Interviewer: How does the starting nanobody sit on its target, a PadR N-terminal domain-containing transcription regulator from Halobacteria?

Target: MEDLNAFQRDLLYVNESVGEASGLEIKDVLDSHYDEEIDTSRLYPNLDELVDRGLIDKGSIDGRTNSYTLSEEGHQALAARREWEESLKPTD

Starting nanobody: QVQLVESGGGVVQPGRSLRLSCAASGFIIEYVATGWYRQAPGKQRELVASISSFGRSTNYADSVKGRFTISRDNSKNTMYLQMNSLKPEDTAVYYCAKLGEYDGGYSPIYWGQGTQVTVSS

Predicted starting complex, target first:
């Protein structure tokens, strides 16, 4: 988590929110969040890096289209990140 | 974990209405494509209606156009199928599904357990 850039972290959160999904589905959520169209030349290399790191599992939707699913390690990494973020909140 | 739970099935007379619900957990329903399928005895499971990510478009089987309406309540993470003017031919087990969107179409990835709809006098 510490050596991920912000875009890669956003990819993990989006994948968590959509479950097993194609790159197009992940892109659609990111485009909405960023209010801009994300280049697929940026999207797919970053997804593949997260796969290589073991944070995303790569599969197939219909034998032709790649799917992406947050791995168990990816879920654990996001859970730990959320706990850390919560610990940083000022108390009232 | 991803779960889809259908409810609202039952036995009704022809011409009556039913509303099916599909409660989703483990993903945000607004961000994905979802759909309703049905399977009558001895037949293949067929698409009834689908709704795209962000609700941008809907699609219906010809046999249900004008009678059935797919919708979602994103605040409840729930999809619905309003079935009006029911006919005996609508008798089937109805399934909701989370769809994988790809260039040129959708493919079911996750299924609910199904809910029975029976239209008979």
């Amino acid at each position: 988590m510490e050596d991920l850039n912000a875009f890669q972290r956003d990819l993990l959160y989006v994948n968590e929110s959509v479950g097993e999904a194609s790159g197009l589905e992940i892109k659609d959520v990111l485009d909405s969040h960023y209010d801009e169209e994300i280049d697929t030349s940026r999207l797919y290399p970053n997804l593949d890096e997260l796969v290589d790191r073991g944070l995303i599992d790569k599969g197939s939707i219909d034998g032709r289209t790649n799917s992406y699913t947050l791995s168990e390690e990816g879920h654990q990494a996001l859970a730990a990140r959320r706990e850390w973020e919560e610990s940083l909140k000022p108390t009232d | 974990q991803v779960q889809l739970v259908e409810s609202g099935g039952g036995v009704v007379q022809p011409g009556r209405s039913l509303r099916l619900s599909c409660a989703a957990s483990g993903f945000i329903i607004e961000y994905v494509a979802t759909g309703w399928y049905r399977q009558a005895p001895g037949k293949q499971r067929e698409l009834v209606a689908s709704i795209s990510s962000f609700g941008r478009s809907t699609n219906y089987a010809d046999s249900v156009k004008g009678r059935f309406t797919i919708s979602r309540d994103n605040s409840k993470n729930t999809m619905y199928l309003q079935m009006n003017s029911l006919k005996p031919e609508d008798t089937a087990v109805y399934y909701c599904a989370k769809l994988g969107e790809y260039d040129g179409g959708y493919s079911p990835i996750y299924w609910g357990q199904g809910t029975q709809v029976t239209v008979s006098s």

Designer: Every structure and binding effect here is inferred by computation, not measured. Numbering is sequential along each chain, with no antibody scheme.

In the binder's CDR1 loop, I28 makes a backbone hydrogen bond with target S17, while F27, Y31 and V32 gather around target V18. In CDR2, F54 lies against target D28, V29 and S32, and that aspartate also takes a hydrogen bond from binder S53 and a salt bridge from R56. In CDR3, K98 bonds to the backbone of target V18 and E20, and the E101 backbone to target S22 and E25. Binder Y102 meets target T65, and I109 and Y110 rest against target E20.

Interviewer: That is our template, the best design so far. What do I28V and K98Q do to it?

Designer: The mutant is computed to be strongly unfavorable, and it cannot be placed reliably. Glutamine is shorter than lysine and uncharged, so it may lose the bonds to target V18 and E20, though the smaller valine beside target S17 could also contribute.

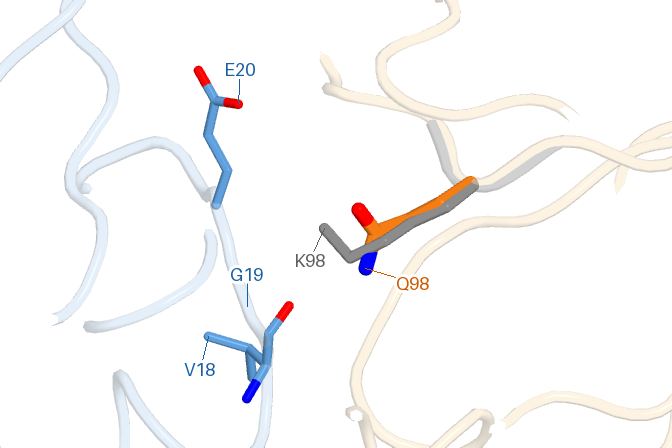
K98Q overlaid on the template's pose near target V18 and E20, with the old side chain gray, the new one orange and target residues blue. Throughout, dashed lines are the polar contacts of just the one model drawn; some don't hold up in repeat predictions, and the text doesn't count them.

Interviewer: What about Y31V, Y102N and I109K?

Designer: Together they are computed to be highly unfavorable. Both tyrosine rings go, one from target S17, V18 and V29 and the other from T65. Lysine might suit target E20, but there is no dependable pose to show such a pairing.

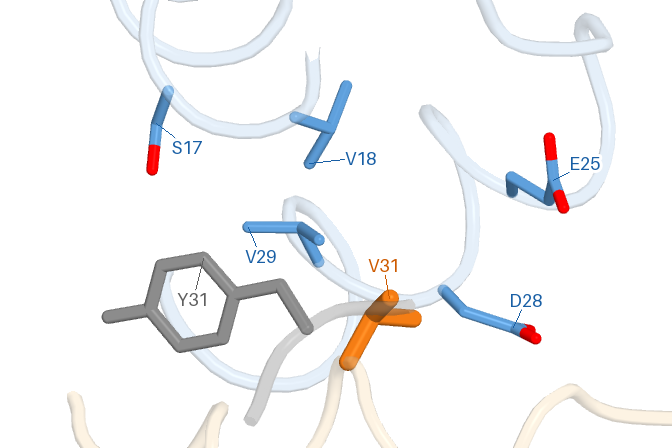
Y31V beside target S17, V18 and V29.

Interviewer: And Y102R with S107A?

Designer: That pair is also computed to be strongly unfavorable, with its placement uncertain. Binder S107 only grazes target I61 and D62, so losing the ring against target T65 is the likelier cause, although neither mutation is isolated.

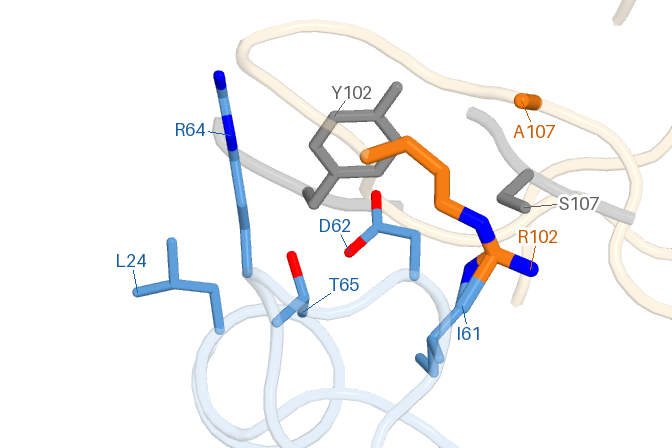
Y102R and S107A near target I61, D62 and T65.

Interviewer: How do I28T and S107L fare?

Designer: They are computed to be unfavorable. Threonine brings a hydroxyl toward target S17, while leucine adds nonpolar bulk near target I61 and D62. With no trustworthy pose, the contacts cannot explain the result.

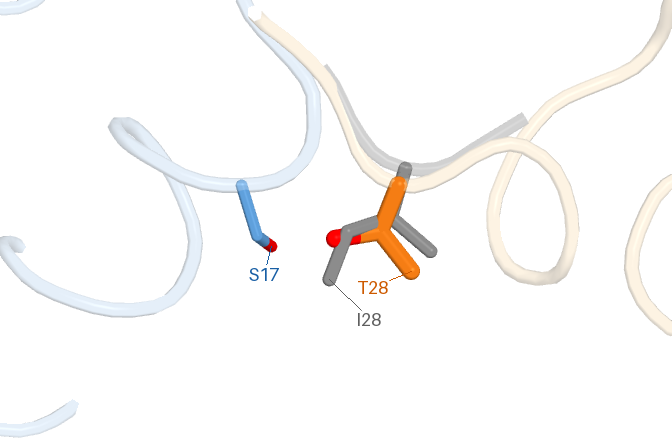
I28T beside target S17.

Interviewer: Suppose we combine F54T, G100W and I109Y.

Designer: The computed effect is very unfavorable, and the binding position is unresolved. Threonine removes the ring from target D28, V29 and S32, while tryptophan and tyrosine add large rings near target I61 and E20. Lost packing and new crowding are both plausible.

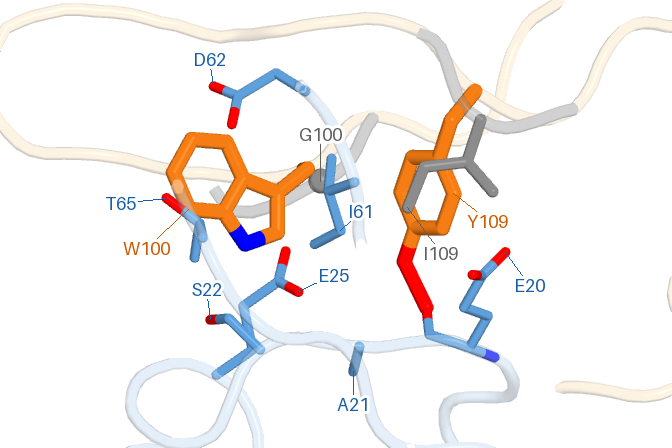
G100W and I109Y near target E20, E25 and I61.

Interviewer: What happens with Y31M, E101D and Y102D?

Designer: This mutant is computed to be strongly unfavorable and has no reliable pose. Flexible methionine replaces the ring against target V18 and V29, aspartate replaces the ring against target T65, and position 101 stays negative beside target E25. Less packing and more negative charge probably suit this acidic surface poorly.

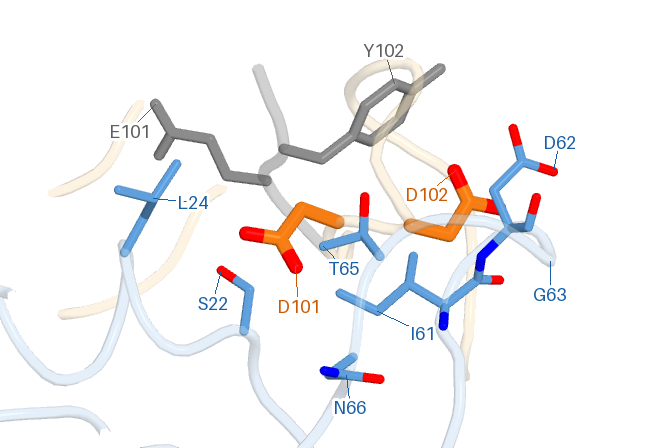
E101D and Y102D overlaid on the template's pose near target S22, D62 and T65.

Interviewer: And E101D alongside S107D and I109V?

Designer: The combination is computed to be unfavorable. It adds an acid near target D62, keeps one near E25 and trims the side chain against E20. Repulsion could matter, but the new contacts are too uncertain to say.

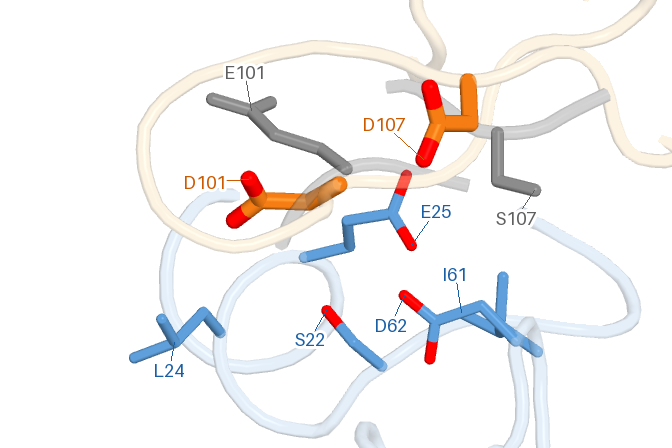
E101D and S107D near target E25, I61 and D62.

Interviewer: What does I28T do when paired with G100L?

Designer: This pair is computed to be favorable and becomes the template. Glycine hardly reaches target E25 and I61, whereas leucine settles against E20, A21 and I61, apparently filling unused space. Binder T28 keeps the backbone bond to target S17 and adds another hydrogen bond to it, while F27 loses its packing against target V18. Either mutation may supply the gain.

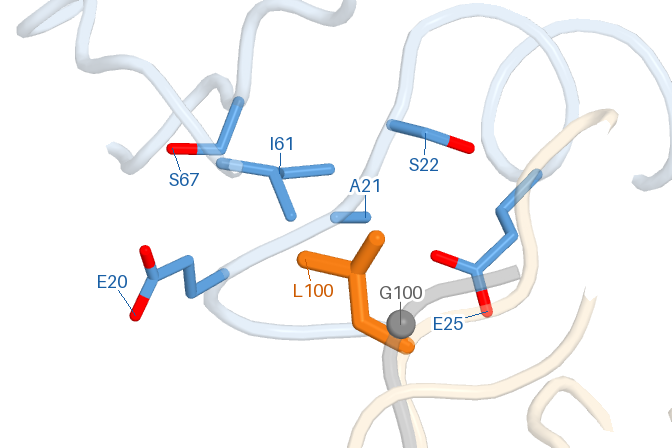
G100L among target E20, A21 and I61.

Interviewer: From that template, what about K98R and L100R?

Designer: They are computed to be strongly unfavorable, leaving no credible pose. Positive charge looks attractive on an acidic target, but arginine's broad tip may not reproduce lysine's bonds to the backbone of target V18 and E20. At 100, it also puts charge against nonpolar target A21 and I61.

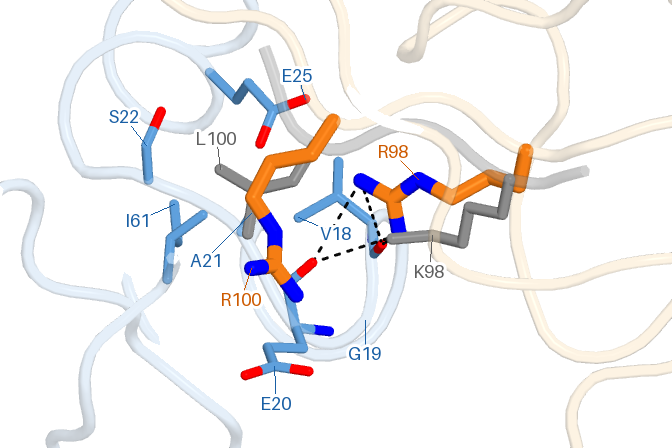
K98R and L100R near target V18, E20, A21 and I61.

Interviewer: How about Y31F, L100I and E101Q?

Designer: The computed effect is favorable, and all three enter the template. Glutamine keeps the backbone bonds to target S22 and E25 while removing a like charge beside E25. Isoleucine retains leucine's partners, and phenylalanine keeps target V29 but gives up S17. Reduced repulsion is a reasonable guess, though the mutations share the credit.

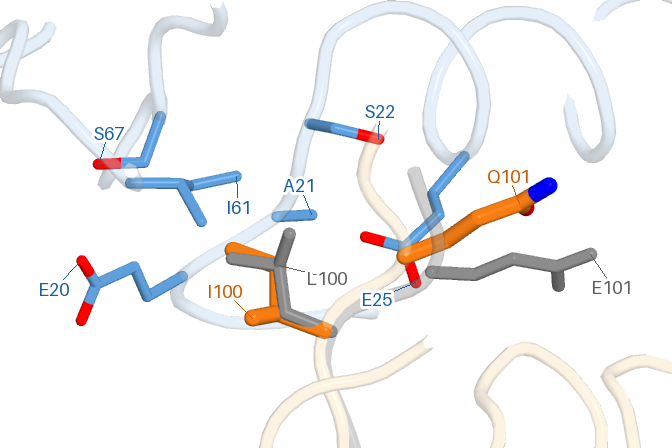
L100I and E101Q near target A21, S22, E25 and I61.

Interviewer: What follows from F54N with I100L?

Designer: That mutant is computed to be highly unfavorable. Leucine still meets target E20, A21 and I61, as in the previous template. Asparagine, however, makes no lasting contact where the ring covered target D28, V29 and S32, and binder S53 and R56 both release D28. This suggests that F54 holds CDR2 in place.

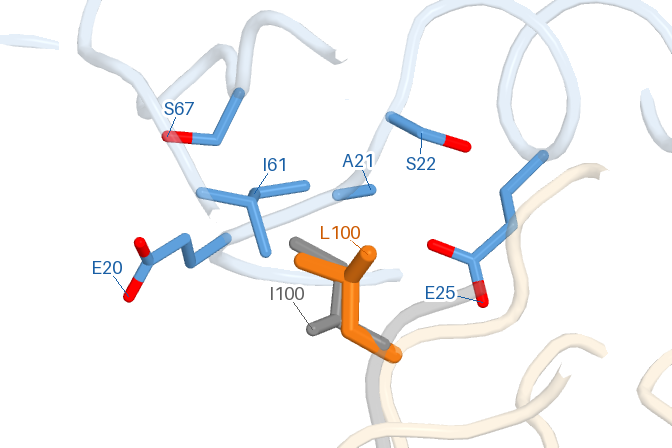
I100L among target E20, A21 and I61.

Interviewer: And F31Q with R56K?

Designer: These are computed to be strongly unfavorable. Glutamine still touches target V29 and gains a hydrogen bond to S17. But lysine does not keep arginine's salt bridge to target D28, and binder S53 loses its bond there too, which may outweigh that gain.

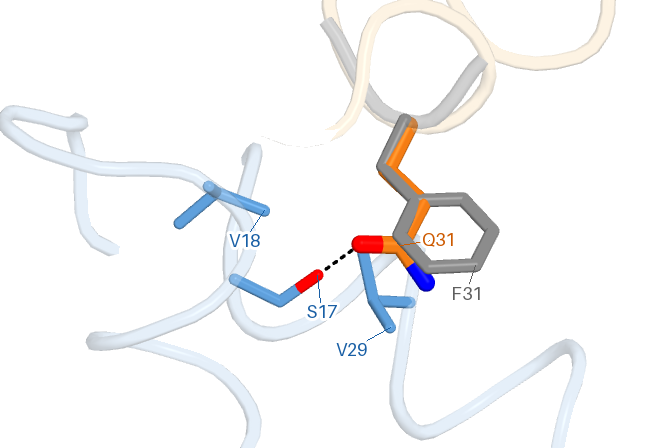
F31Q beside target S17, V18 and V29.

Interviewer: What do F27L and S53G do?

Designer: They are computed to be favorable, so the template takes both. Leucine only brushes target S17 and V18, as phenylalanine does, and glycine gives up the hydrogen bond to target D28. Those contacts do not explain the gain, although binder F31 now rests against target V18, perhaps reflecting a small shift in fit.

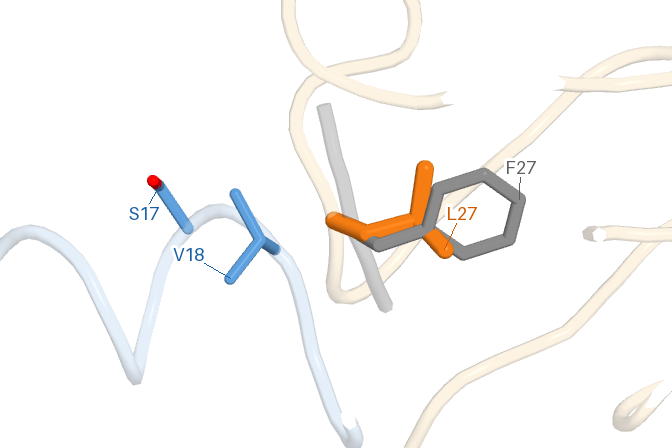
F27L near target S17 and V18.

Interviewer: How does I100P with Y102R compare?

Designer: It is computed to be unfavorable. Proline keeps target I61 but loses E20 and A21. Arginine merely skims target T65, where tyrosine covers I61, D62 and T65. Binder Q101 also loses its backbone bonds to target S22 and E25, possibly because proline constrains the loop. A new salt bridge from binder K98 to target E25, and packing of binder Y106 against target I61 and D62, apparently do not compensate.

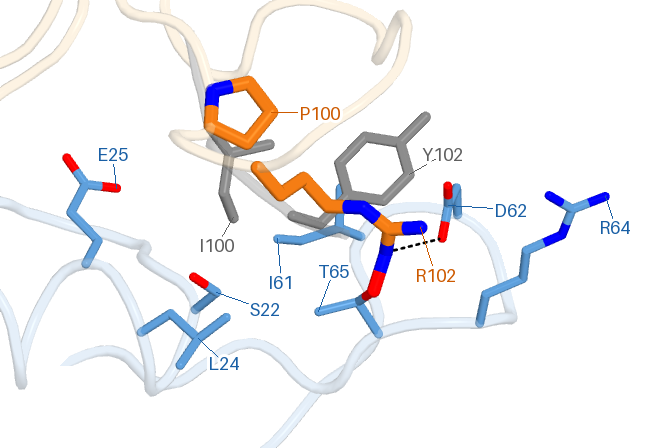
I100P and Y102R near target S22, E25, I61 and T65.

Interviewer: What about L27F, R56K and Q101E?

Designer: The mutant is computed to be about neutral, and the template stays. Phenylalanine makes only glancing contacts, lysine keeps the salt bridge to target D28 this time, and glutamate keeps the backbone bonds despite its like charge beside target E25. Unless the effects cancel, lysine can serve at 56 and the charge at 101 costs little.

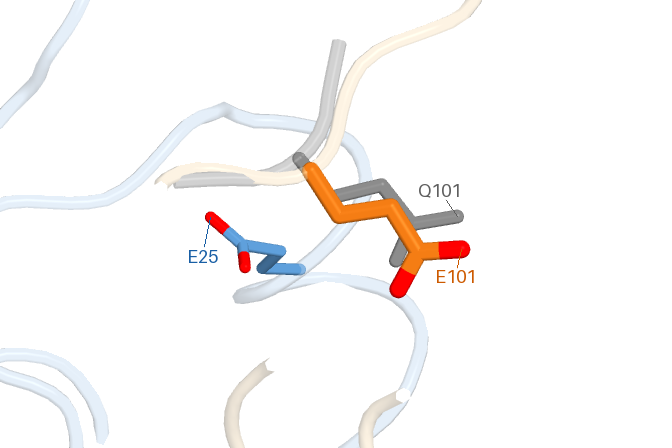
Q101E beside target E25.

Interviewer: And R56H with I109H?

Designer: That pair is computed to be unfavorable. H109 stays against target E20 and adds a hydrogen bond, but H56 has no stable contact. Histidine is shorter than arginine and mostly uncharged, so the lost salt bridge to target D28 is the likely cost.

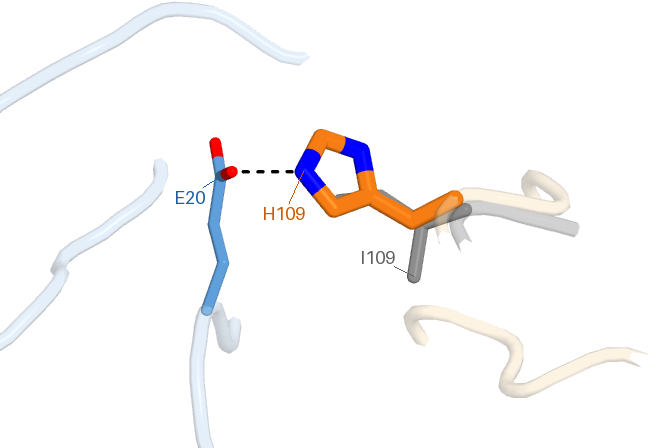
I109H beside target E20.

Interviewer: What comes of F54I, L99R and I100Y?

Designer: The result is computed to be very unfavorable, with no dependable placement. The ring against target V29 disappears, arginine replaces a leucine that scarcely meets target E25, and tyrosine may be too large beside target A21 and I61. Their effects cannot be separated.

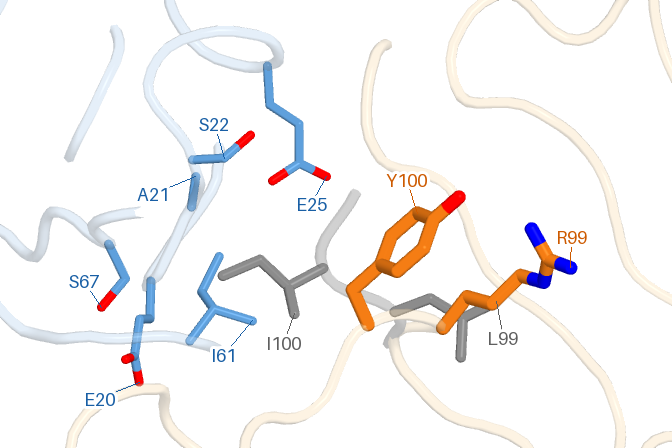
I100Y and L99R overlaid on the template's pose near target A21, E25 and I61.

Interviewer: How about L27D, T28S and F54W?

Designer: They are computed to be strongly unfavorable, and the pose is uncertain. Aspartate brings charge near nonpolar target V18, serine drops a methyl group near target S17, and tryptophan may overfill the site on target D28, V29 and S32.

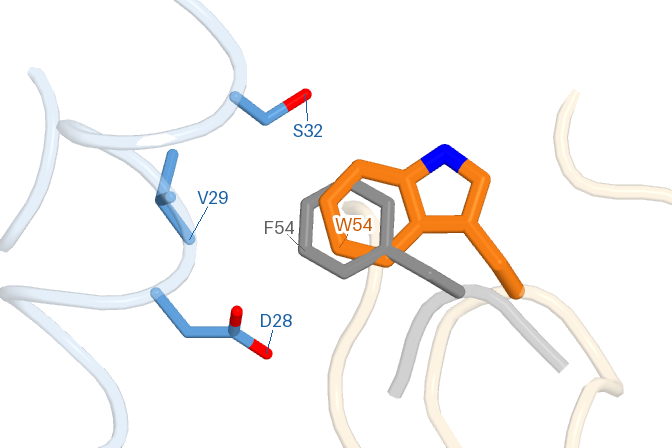
F54W overlaid on the template's pose near target D28, V29 and S32.

Interviewer: Which design is best overall?

Designer: The template carrying F27L, I28T, Y31F, S53G, G100I and E101Q. It is computed to be far more favorable than the start, with a confidently predicted interface.

Final nanobody: QVQLVESGGGVVQPGRSLRLSCAASGLTIEFVATGWYRQAPGKQRELVASISGFGRSTNYADSVKGRFTISRDNSKNTMYLQMNSLKPEDTAVYYCAKLIQYDGGYSPIYWGQGTQVTVSS

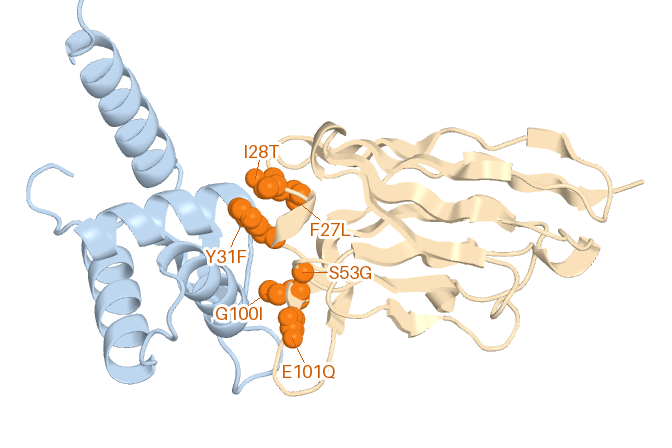
The whole final complex, with the target pale blue, the binder pale orange and side chains that differ from the start as orange spheres.

Interviewer: So what does this target want from a binder?

Designer: The predictions favor well-sized nonpolar side chains supported by precisely placed polar ones. Along the target's helices, that means binder F31 and V32 against V18, F54 over D28, V29 and S32, and a long positive side chain at 56 reaching D28. Binder T28 holds target S17 through its backbone, while a hydrogen bond from 53 appears dispensable.

In CDR3, they favor lysine at 98 for the backbone of target V18 and E20, and isoleucine or leucine at 100 against target E20, A21 and I61. They also favor keeping the backbone bonds from 101 to target S22 and E25, tyrosine at 102 over target I61, D62 and T65, and isoleucine at 109 against target E20.

Because every mutant combines mutations, the cautions are inferences. The predictions discourage replacing F54 or K98, removing the rings at 31 or 102, placing proline, arginine or a large aromatic at 100, and adding acids to CDR3. Even on this acidic surface, extra positive charge does not appear to substitute for fit.